# A helical minibinder against a RimI-like acetylase

The target was the ribosomal protein S18 acetylase RimI-like enzyme from Eoetvoesiella caeni, and the binder was an 85-residue minibinder.

Target sequence: MISLKLATKDDLPQMANLHKKLYSSSHFTSFFSQELLIKYYGYFFEDTDRVIKAVAHNSNMCGFVVVGSSMAEKINVFKKENRADILKTALCYPKAAAGKVIASLFFKLFDKHEPFSECPFLILSIVSDRSSPTIGPKLLTESKKMAKLQQQERIGLYVRINNIRAVNFYLKNGFSIKGYSTGQFYLEASTS

Starting binder: MVELSGATYRYLARGISKFEEIFARAILNPKDKKAKKALKKFSKKEMARFGKLLHKAFRGELSEKEAKFLEKFARRMLKAAEEVE

The predicted pose of the binder on its target:
Amino acid sequence: MISLKLATKDDLPQMANLHKKLYSSSHFTSFFSQELLIKYYGYFFEDTDRVIKAVAHNSNMCGFVVVGSSMAEKINVFKKENRADILKTALCYPKAAAGKVIASLFFKLFDKHEPFSECPFLILSIVSDRSSPTIGPKLLTESKKMAKLQQQERIGLYVRINNIRAVNFYLKNGFSIKGYSTGQFYLEASTS
Amino acid sequence: MVELSGATYRYLARGISKFEEIFARAILNPKDKKAKKALKKFSKKEMARFGKLLHKAFRGELSEKEAKFLEKFARRMLKAAEEVE
């Protein structure tokens, strides 16, 4: 049985562990140290209703979601305050850093910077260790409930275009592709 | 107007992803003639039109004819990738 609970800062090490274990090398954050990931996720605990964990009956965390507004601002603060550690990661993993630059150049071939309307309430990160097929759907449902409680009619997210499994998961759960930017699709769903 | 279906999306995602691999291969290995030849099959104008139509699709403004163009373009990308492999 999977239960959902608000996470606290005490959960940061487990969140970092799940991120390291479950994010693919296509995400540069998969190369962050545990310490840097703890800092990264720590920026989203200024409002405790932004992080929800999924726990198994043995109390192990099997998933989590980070959801809310002002996500871009918090990411920018993280990048500004941790530039040295991020640069160190890039120097330790130059192939991964080069891959990120090459992807950016590739998408400039056809990525016209046309505006699209991003909703203010976003899922930044949703993680499941897949120990139960219900973890992802439960986290999505709870994210929609949180959005609705904050009077948000829509909830959005970004996912890399090559993460076919994740895109299919969102499409099956009421999301539609509404745009793209720099190698990522922007998907949106109604909270109703 | 036409919204992208799950099947159409899968085709687009595969095509774009495979073409990105060719692009990376051409940049990382400047002497890779196969990758460079595959890239030359796609003009800058064609790539710009593809991108513009993707934006139209996401705004819900895509015509049925334009949707067929997107699918056909993605198939060209996949075919080019197969020829490099």
């Amino acid at each position: 049985m999977i239960s959902l609970k608000l996470a606290t800062k005490d959960d940061l090490p487990q969140m970092a562990n799940l991120h390291k274990k479950l994010y693919s090398s296509s995400h540069f954050t998969s190369f962050f140290s545990q310490e840097l990931l703890i800092k990264y996720y720590g920026y989203f605990f200024e409002d405790t209703d932004r992080v929800i964990k999924a726990v198994a009956h043995n109390s192990n965390m099997c998933g989590f979601v980070v959801v809310g507004s002002s996500m871009a601002e918090k990411i920018n603060v993280f990048k500004k305050e941790n530039r040295a550690d991020i640069l160190k990661t890039a120097l330790c993993y130059p192939k991964a850093a080069a891959g990120k630059v090459i992807a950016s150049l590739f998408f400039k071939l056809f990525d016209k910077h046309e505006p699209f309307s991003e909703c203010p309430f976003l899922i930044l990160s949703i993680v499941s260790d897949r120990s139960s097929p219900t973890i992802g759907p439960k986290l999505l449902t709870e994210s929609k409930k949180m959005a609705k409680l904050q009077q948000q009619e829509r909830i959005g997210l970004y996912v890399r275009i090559n993460n076919i499994r994740a895109v299919n998961f969102y499409l099956k759960n009421g999301f539609s592709i509404k745009g793209y930017s720099t190698g990522q699709f922007y998907l949106e769903a109604s909270t109703s | 107007m036409v919204e992208l279906s799950g099947a159409t999306y899968r085709y687009l995602a595969r095509g774009i992803s495979k073409f990105e691999e060719i692009f990376a291969r051409a940049i990382l290995n400047p002497k890779d003639k196969k990758a460079k030849k595959a890239l030359k099959k796609f003009s800058k104008k064609e790539m710009a039109r593809f991108g513009k139509l993707l934006h139209k699709a996401f705004r819900g403004e895509l015509s049925e004819k334009e949707a067929k163009f997107l699918e056909k373009f993605a198939r060209r990308m996949l075919k080019a990738a197969e020829e490099v492999e």

The site was largely hydrophobic. One part was a target helix carrying I102, F106, F107, L109 and F110, and the other comprised loop residue I161 and strand residues I177, Y180 and F185. The binder covered both with helices 1 and 3.

Nothing was measured in a lab: both the structures and the effects of mutations were computed. Each variant was built on and compared with the template, the best design up to that point.

## Helices 1 and 3 and the N-terminus

A13→K, applied to the starting binder, yielded a looser predicted binder. A13, on helix 1, had only grazed the target's I161 and I164, and with lysine the complex could not be modelled reliably. A long, charged side chain may have been a poor fit beside these isoleucines.

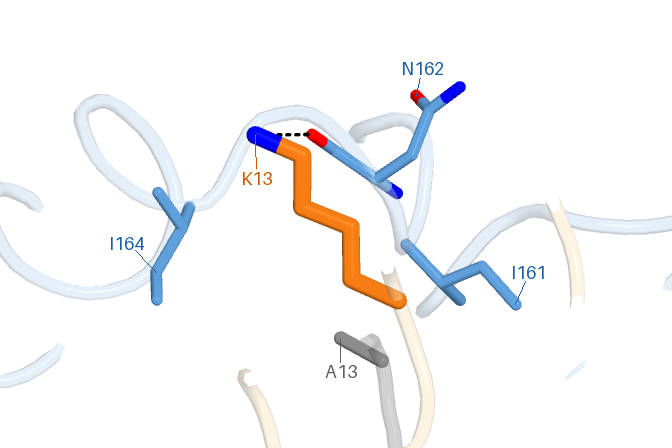
A13→K near target I161, N162 and I164, with the old side chain gray, the new one orange and target residues blue. These views use one predicted model apiece and draw its polar contacts as dashes; a bond that most other predictions lack is treated as absent in the text.

H55→R was likely a wash. On helix 3, histidine had rested against target E114 and Y180, whereas arginine lay against K112. Binder Y9 also lost contact with target V167. This edge of the site seemed to accept either polar side chain.

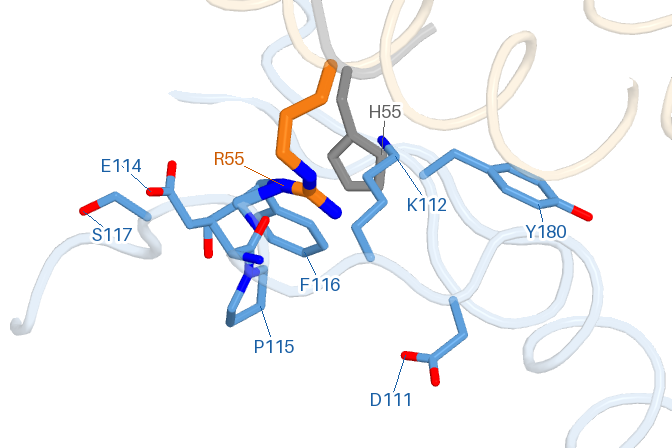
H55→R with target D111, K112, E114 and Y180.

The binder bearing R14→Y was predicted to engage the target about as tightly as the template did. Both side chains merely brushed target I164 from helix 1, which probably explained the indifference.

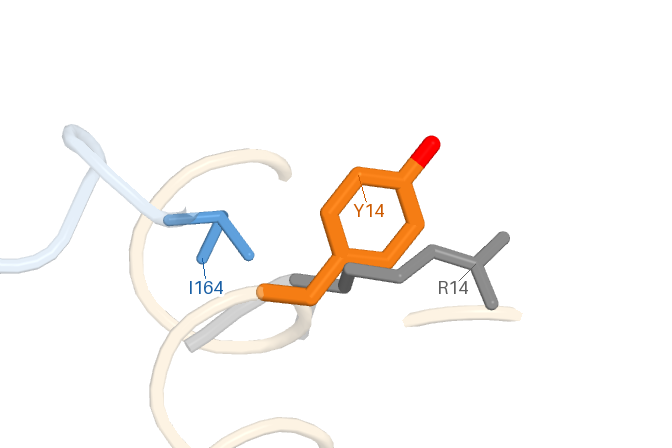
R14→Y beside target I164.

F23→E with M47→Y yielded a weaker binder in the model. F23 (helix 1) had covered target I102, L105, F106 and L109, while M47 (helix 3) had met L109 and F110. The variant had no dependable docked structure. Burying a carboxylate on that greasy helix would be costly, though the tyrosine could also have been responsible.

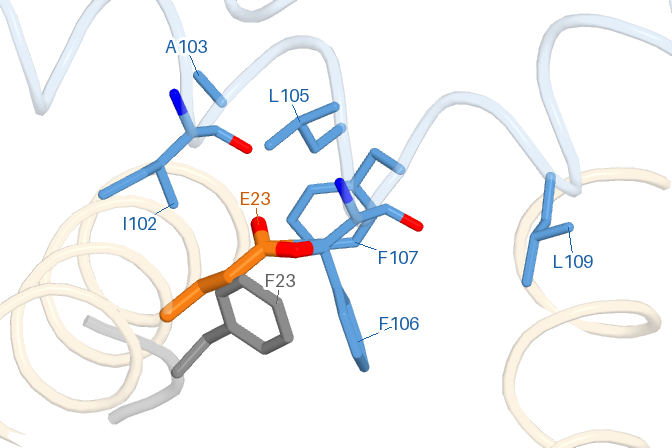
F23→E with target I102, L105, F106 and L109.

E3→V likely made no difference. Neither residue, in the binder's N-terminal loop, kept up any contact with the target.

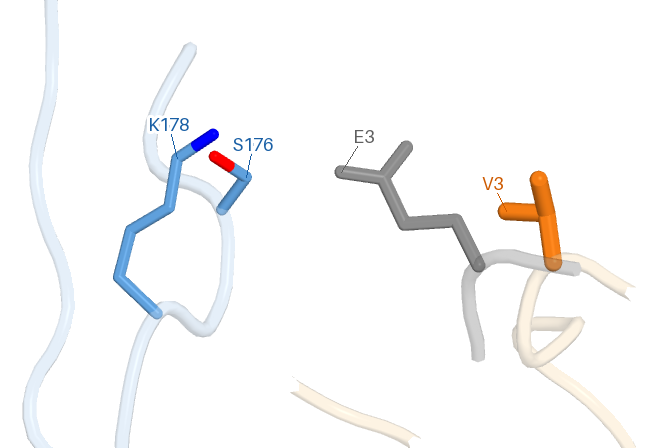
E3→V with target S176 and K178.

## The middle of the binding face

The binder bearing I16→M was predicted to hold the target more tightly than the template did. Isoleucine, on helix 1, had contacted target F106, F107 and I161, while methionine reached Y180. Binder A13, S17 and A24 gained contacts with target F185, I161 and I102, respectively, although Y9 and E20 lost some packing. The flexible, unbranched side chain may have let the helix settle differently. This variant became the template.

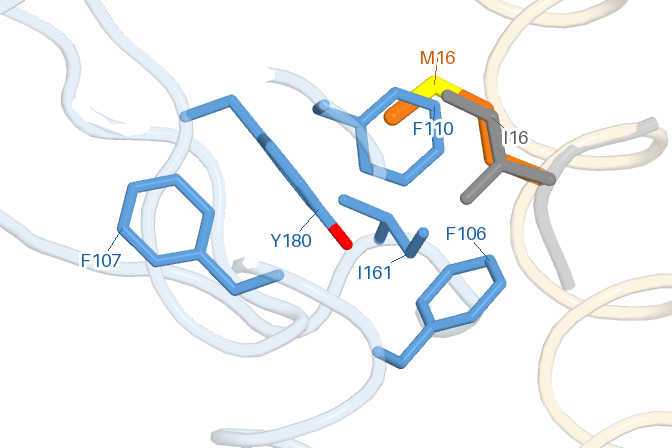
I16→M among target F106, F107, F110, I161 and Y180.

A48→N loosened predicted binding. The backbone of A48, on helix 3, had formed a hydrogen bond with the backbone of target L109. Asparagine lost that bond and only skimmed L109 and K112, perhaps because its extra bulk prevented a close approach.

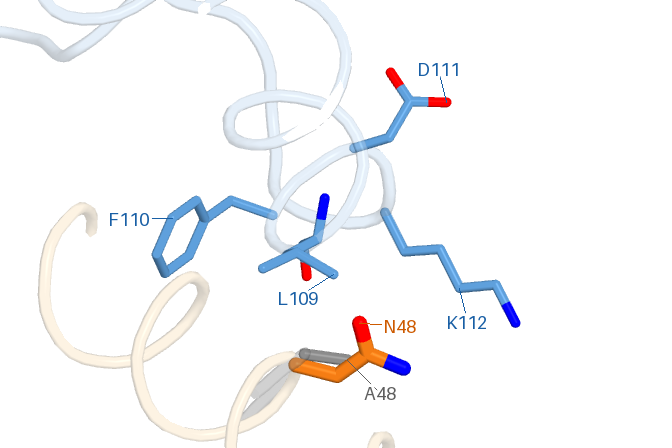
A48→N near target L109, F110, D111 and K112.

G51→I with F73→L was likely a large improvement. On helix 3, glycine had scarcely reached target F110 and E114, whereas isoleucine sat against F107 and D111. Position 73, on helix 4, had no lasting target contact with either residue.

Binder M16 and E20 both picked up target F107, and E20 gained a hydrogen bond to Y180 while giving up F106 and a salt bridge with R160. Binder F23 lost target L105. Filling the space beside F107 was a plausible explanation, but neither mutation was tested alone. Both were carried forward.

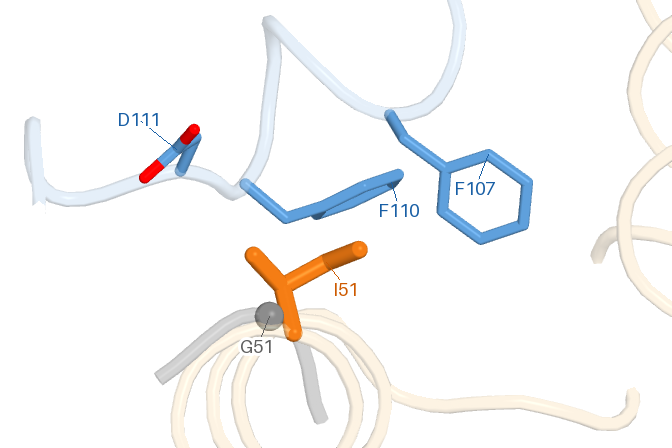
G51→I with target F107, F110 and D111.

The binder bearing M16→I was predicted to engage the target far less tightly than the template did. Methionine now bridged target F107, I161 and Y180, and the reversion left no trustworthy binding pose. Isoleucine had been tolerated at the start, so the rearranged interface apparently depended more on methionine's reach and flexibility.

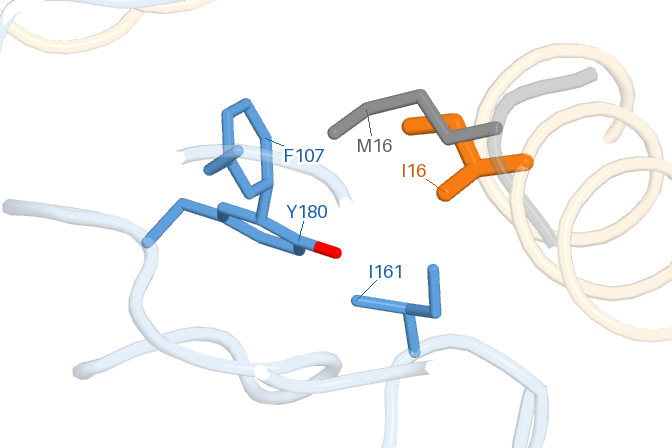
M16→I with target F107, I161 and Y180.

E20→I yielded a much looser predicted binder. From helix 1, glutamate had lain along target A103, F107 and I161 while hydrogen bonding to Y180. The isoleucine variant could not be placed with confidence. Its side chain could not make that bond, which may have mattered despite the hydrophobic surroundings.

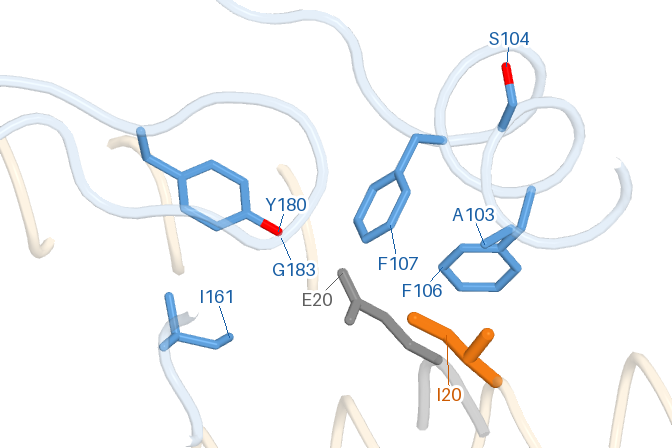
E20→I with target A103, F107, I161 and Y180.

## Packing across helices 1, 2 and 3

A13→L with F50→Y was likely a major setback. A13 had fitted against target I161 and F185, and F50, on helix 3, against F107. No reliable complex emerged. Leucine may have crowded a tight spot, as lysine may have earlier, or the tyrosine hydroxyl may have been buried without a partner. Their effects could not be separated.

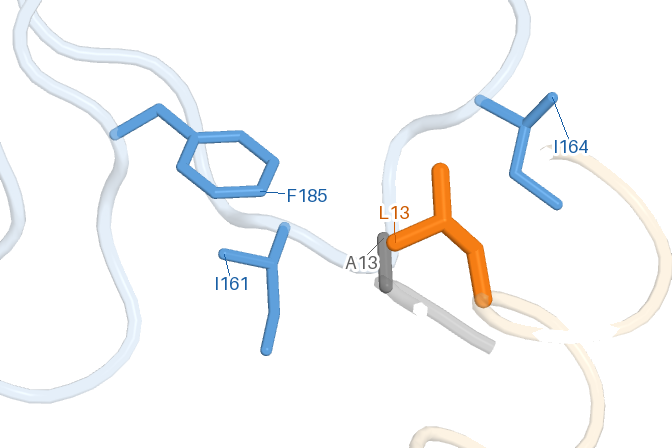
A13→L beside target I161, I164 and F185.

The binder bearing I27→V and A48→L was expected to bind far less tightly than the template. On helix 1, valine only grazed target I102 and L105, where isoleucine had rested on I102. Leucine met target F110 and H113, where alanine had hardly reached F110.

New contacts appeared with target F106, L109 and E114, but binder M16, S17 and E20 lost F107, N162 and A103, respectively. Extra packing at the rim may have come at the center's expense, though neither mutation could be singled out.

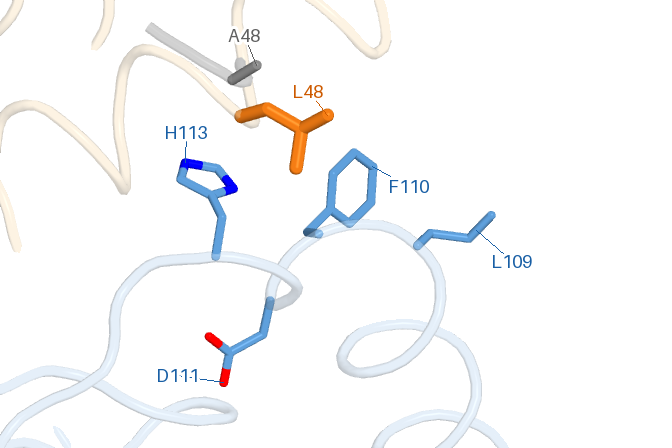
A48→L with target L109, F110, D111 and H113.

L39→F yielded a far weaker binder in the model. Leucine, on helix 2, had touched target F106, but phenylalanine made no persistent target contact. Binder R10, M16 and E20 lost target N168, F107 and A103, respectively. Contacts gained by F19, E20 and H55 evidently did not compensate, suggesting that the larger ring had shifted the binder's fit.

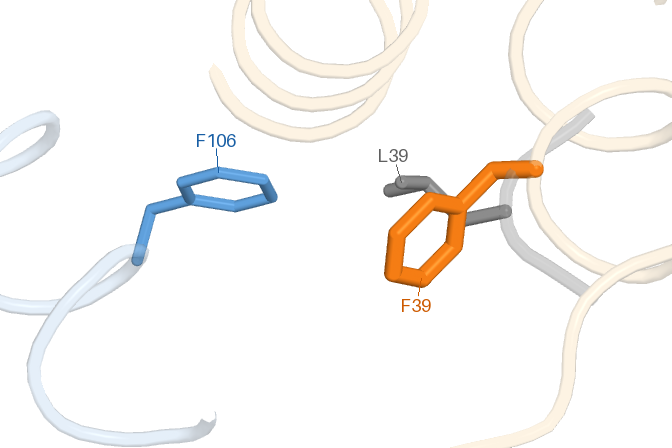
L39→F near target F106.

## Facing the target's I161 and D111 loops

S17→A was likely an improvement. Serine and alanine both sat against target I161 and N162 from helix 1, so the contacts did not explain the gain. Alanine's helix preference, or removal of a partly buried hydroxyl, may have helped. This variant became the template.

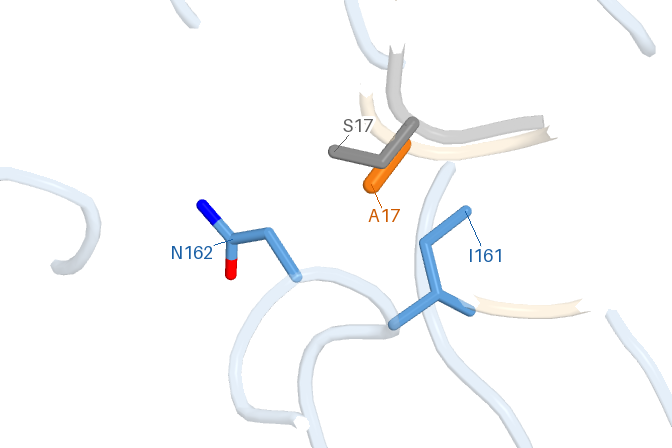
S17→A beside target I161 and N162.

The binder bearing I51→H was predicted to grip the target far less tightly than the template did. Isoleucine had nestled against target F107 and D111, and histidine gave no convincing bound arrangement. Since glycine had been tolerated earlier, the polar ring probably fitted badly, beyond simply removing isoleucine's packing.

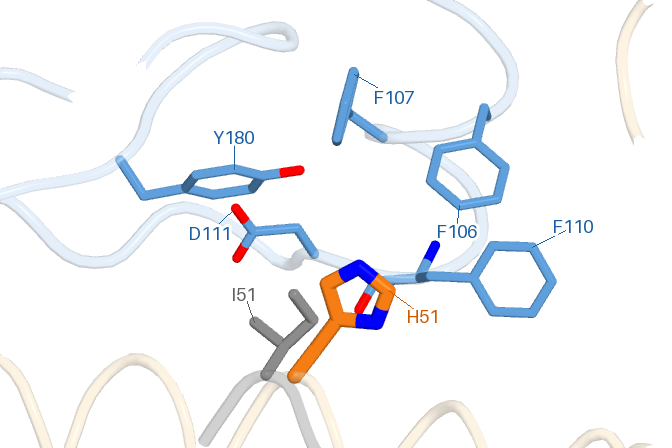
I51→H with target F107, F110, D111 and Y180.

E20→M yielded a much looser predicted binder. Glutamate had contacted target A103, F107 and I161 and hydrogen bonded to Y180, while methionine left the pose unresolved. With branched and flexible hydrophobic replacements both faring badly, the carboxylate appeared to be the important feature.

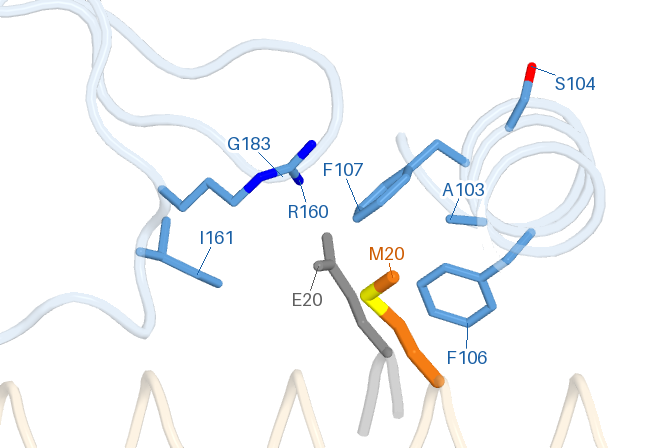
E20→M with target A103, F107, R160 and I161.

## What the target wanted

The best design carried I16→M, S17→A, G51→I and F73→L. It was predicted to bind far better than the starting binder, with a confidently modelled interface.

Final binder: MVELSGATYRYLARGMAKFEEIFARAILNPKDKKAKKALKKFSKKEMARFIKLLHKAFRGELSEKEAKFLEKLARRMLKAAEEVE

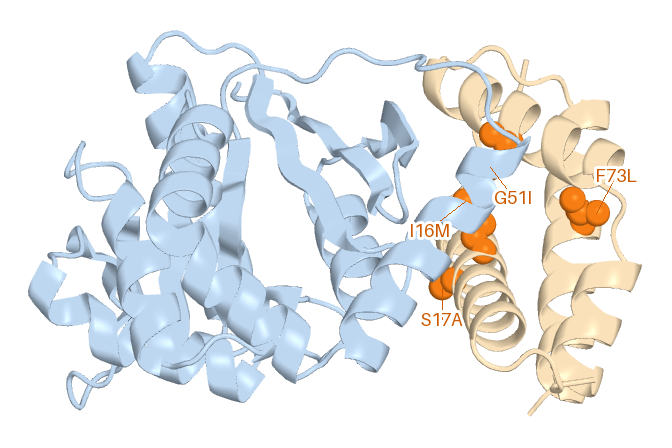
The final complex, with the target pale blue, the binder pale orange and side chains that differ from the start as orange spheres.

The predictions favored a hydrophobic center around target F107, with flexible methionine at binder position 16 and isoleucine at 51, alongside a glutamate at 20 that hydrogen bonded to Y180. Near the target's I161 loop, they favored small residues, with alanine at 13 and 17.

Binder F23, I27, L39 and M47 covered the target helix, F50 met F107, and F58 lay across the strand residues. Of these, only L39 was mutated alone, and leucine was preferred to phenylalanine. Positions 3, 14 and 55 tolerated the substitutions tried.

The predictions argued against hydrophobic replacements at 20, isoleucine at 16, histidine at 51 and, less conclusively, larger side chains at 13 and 48.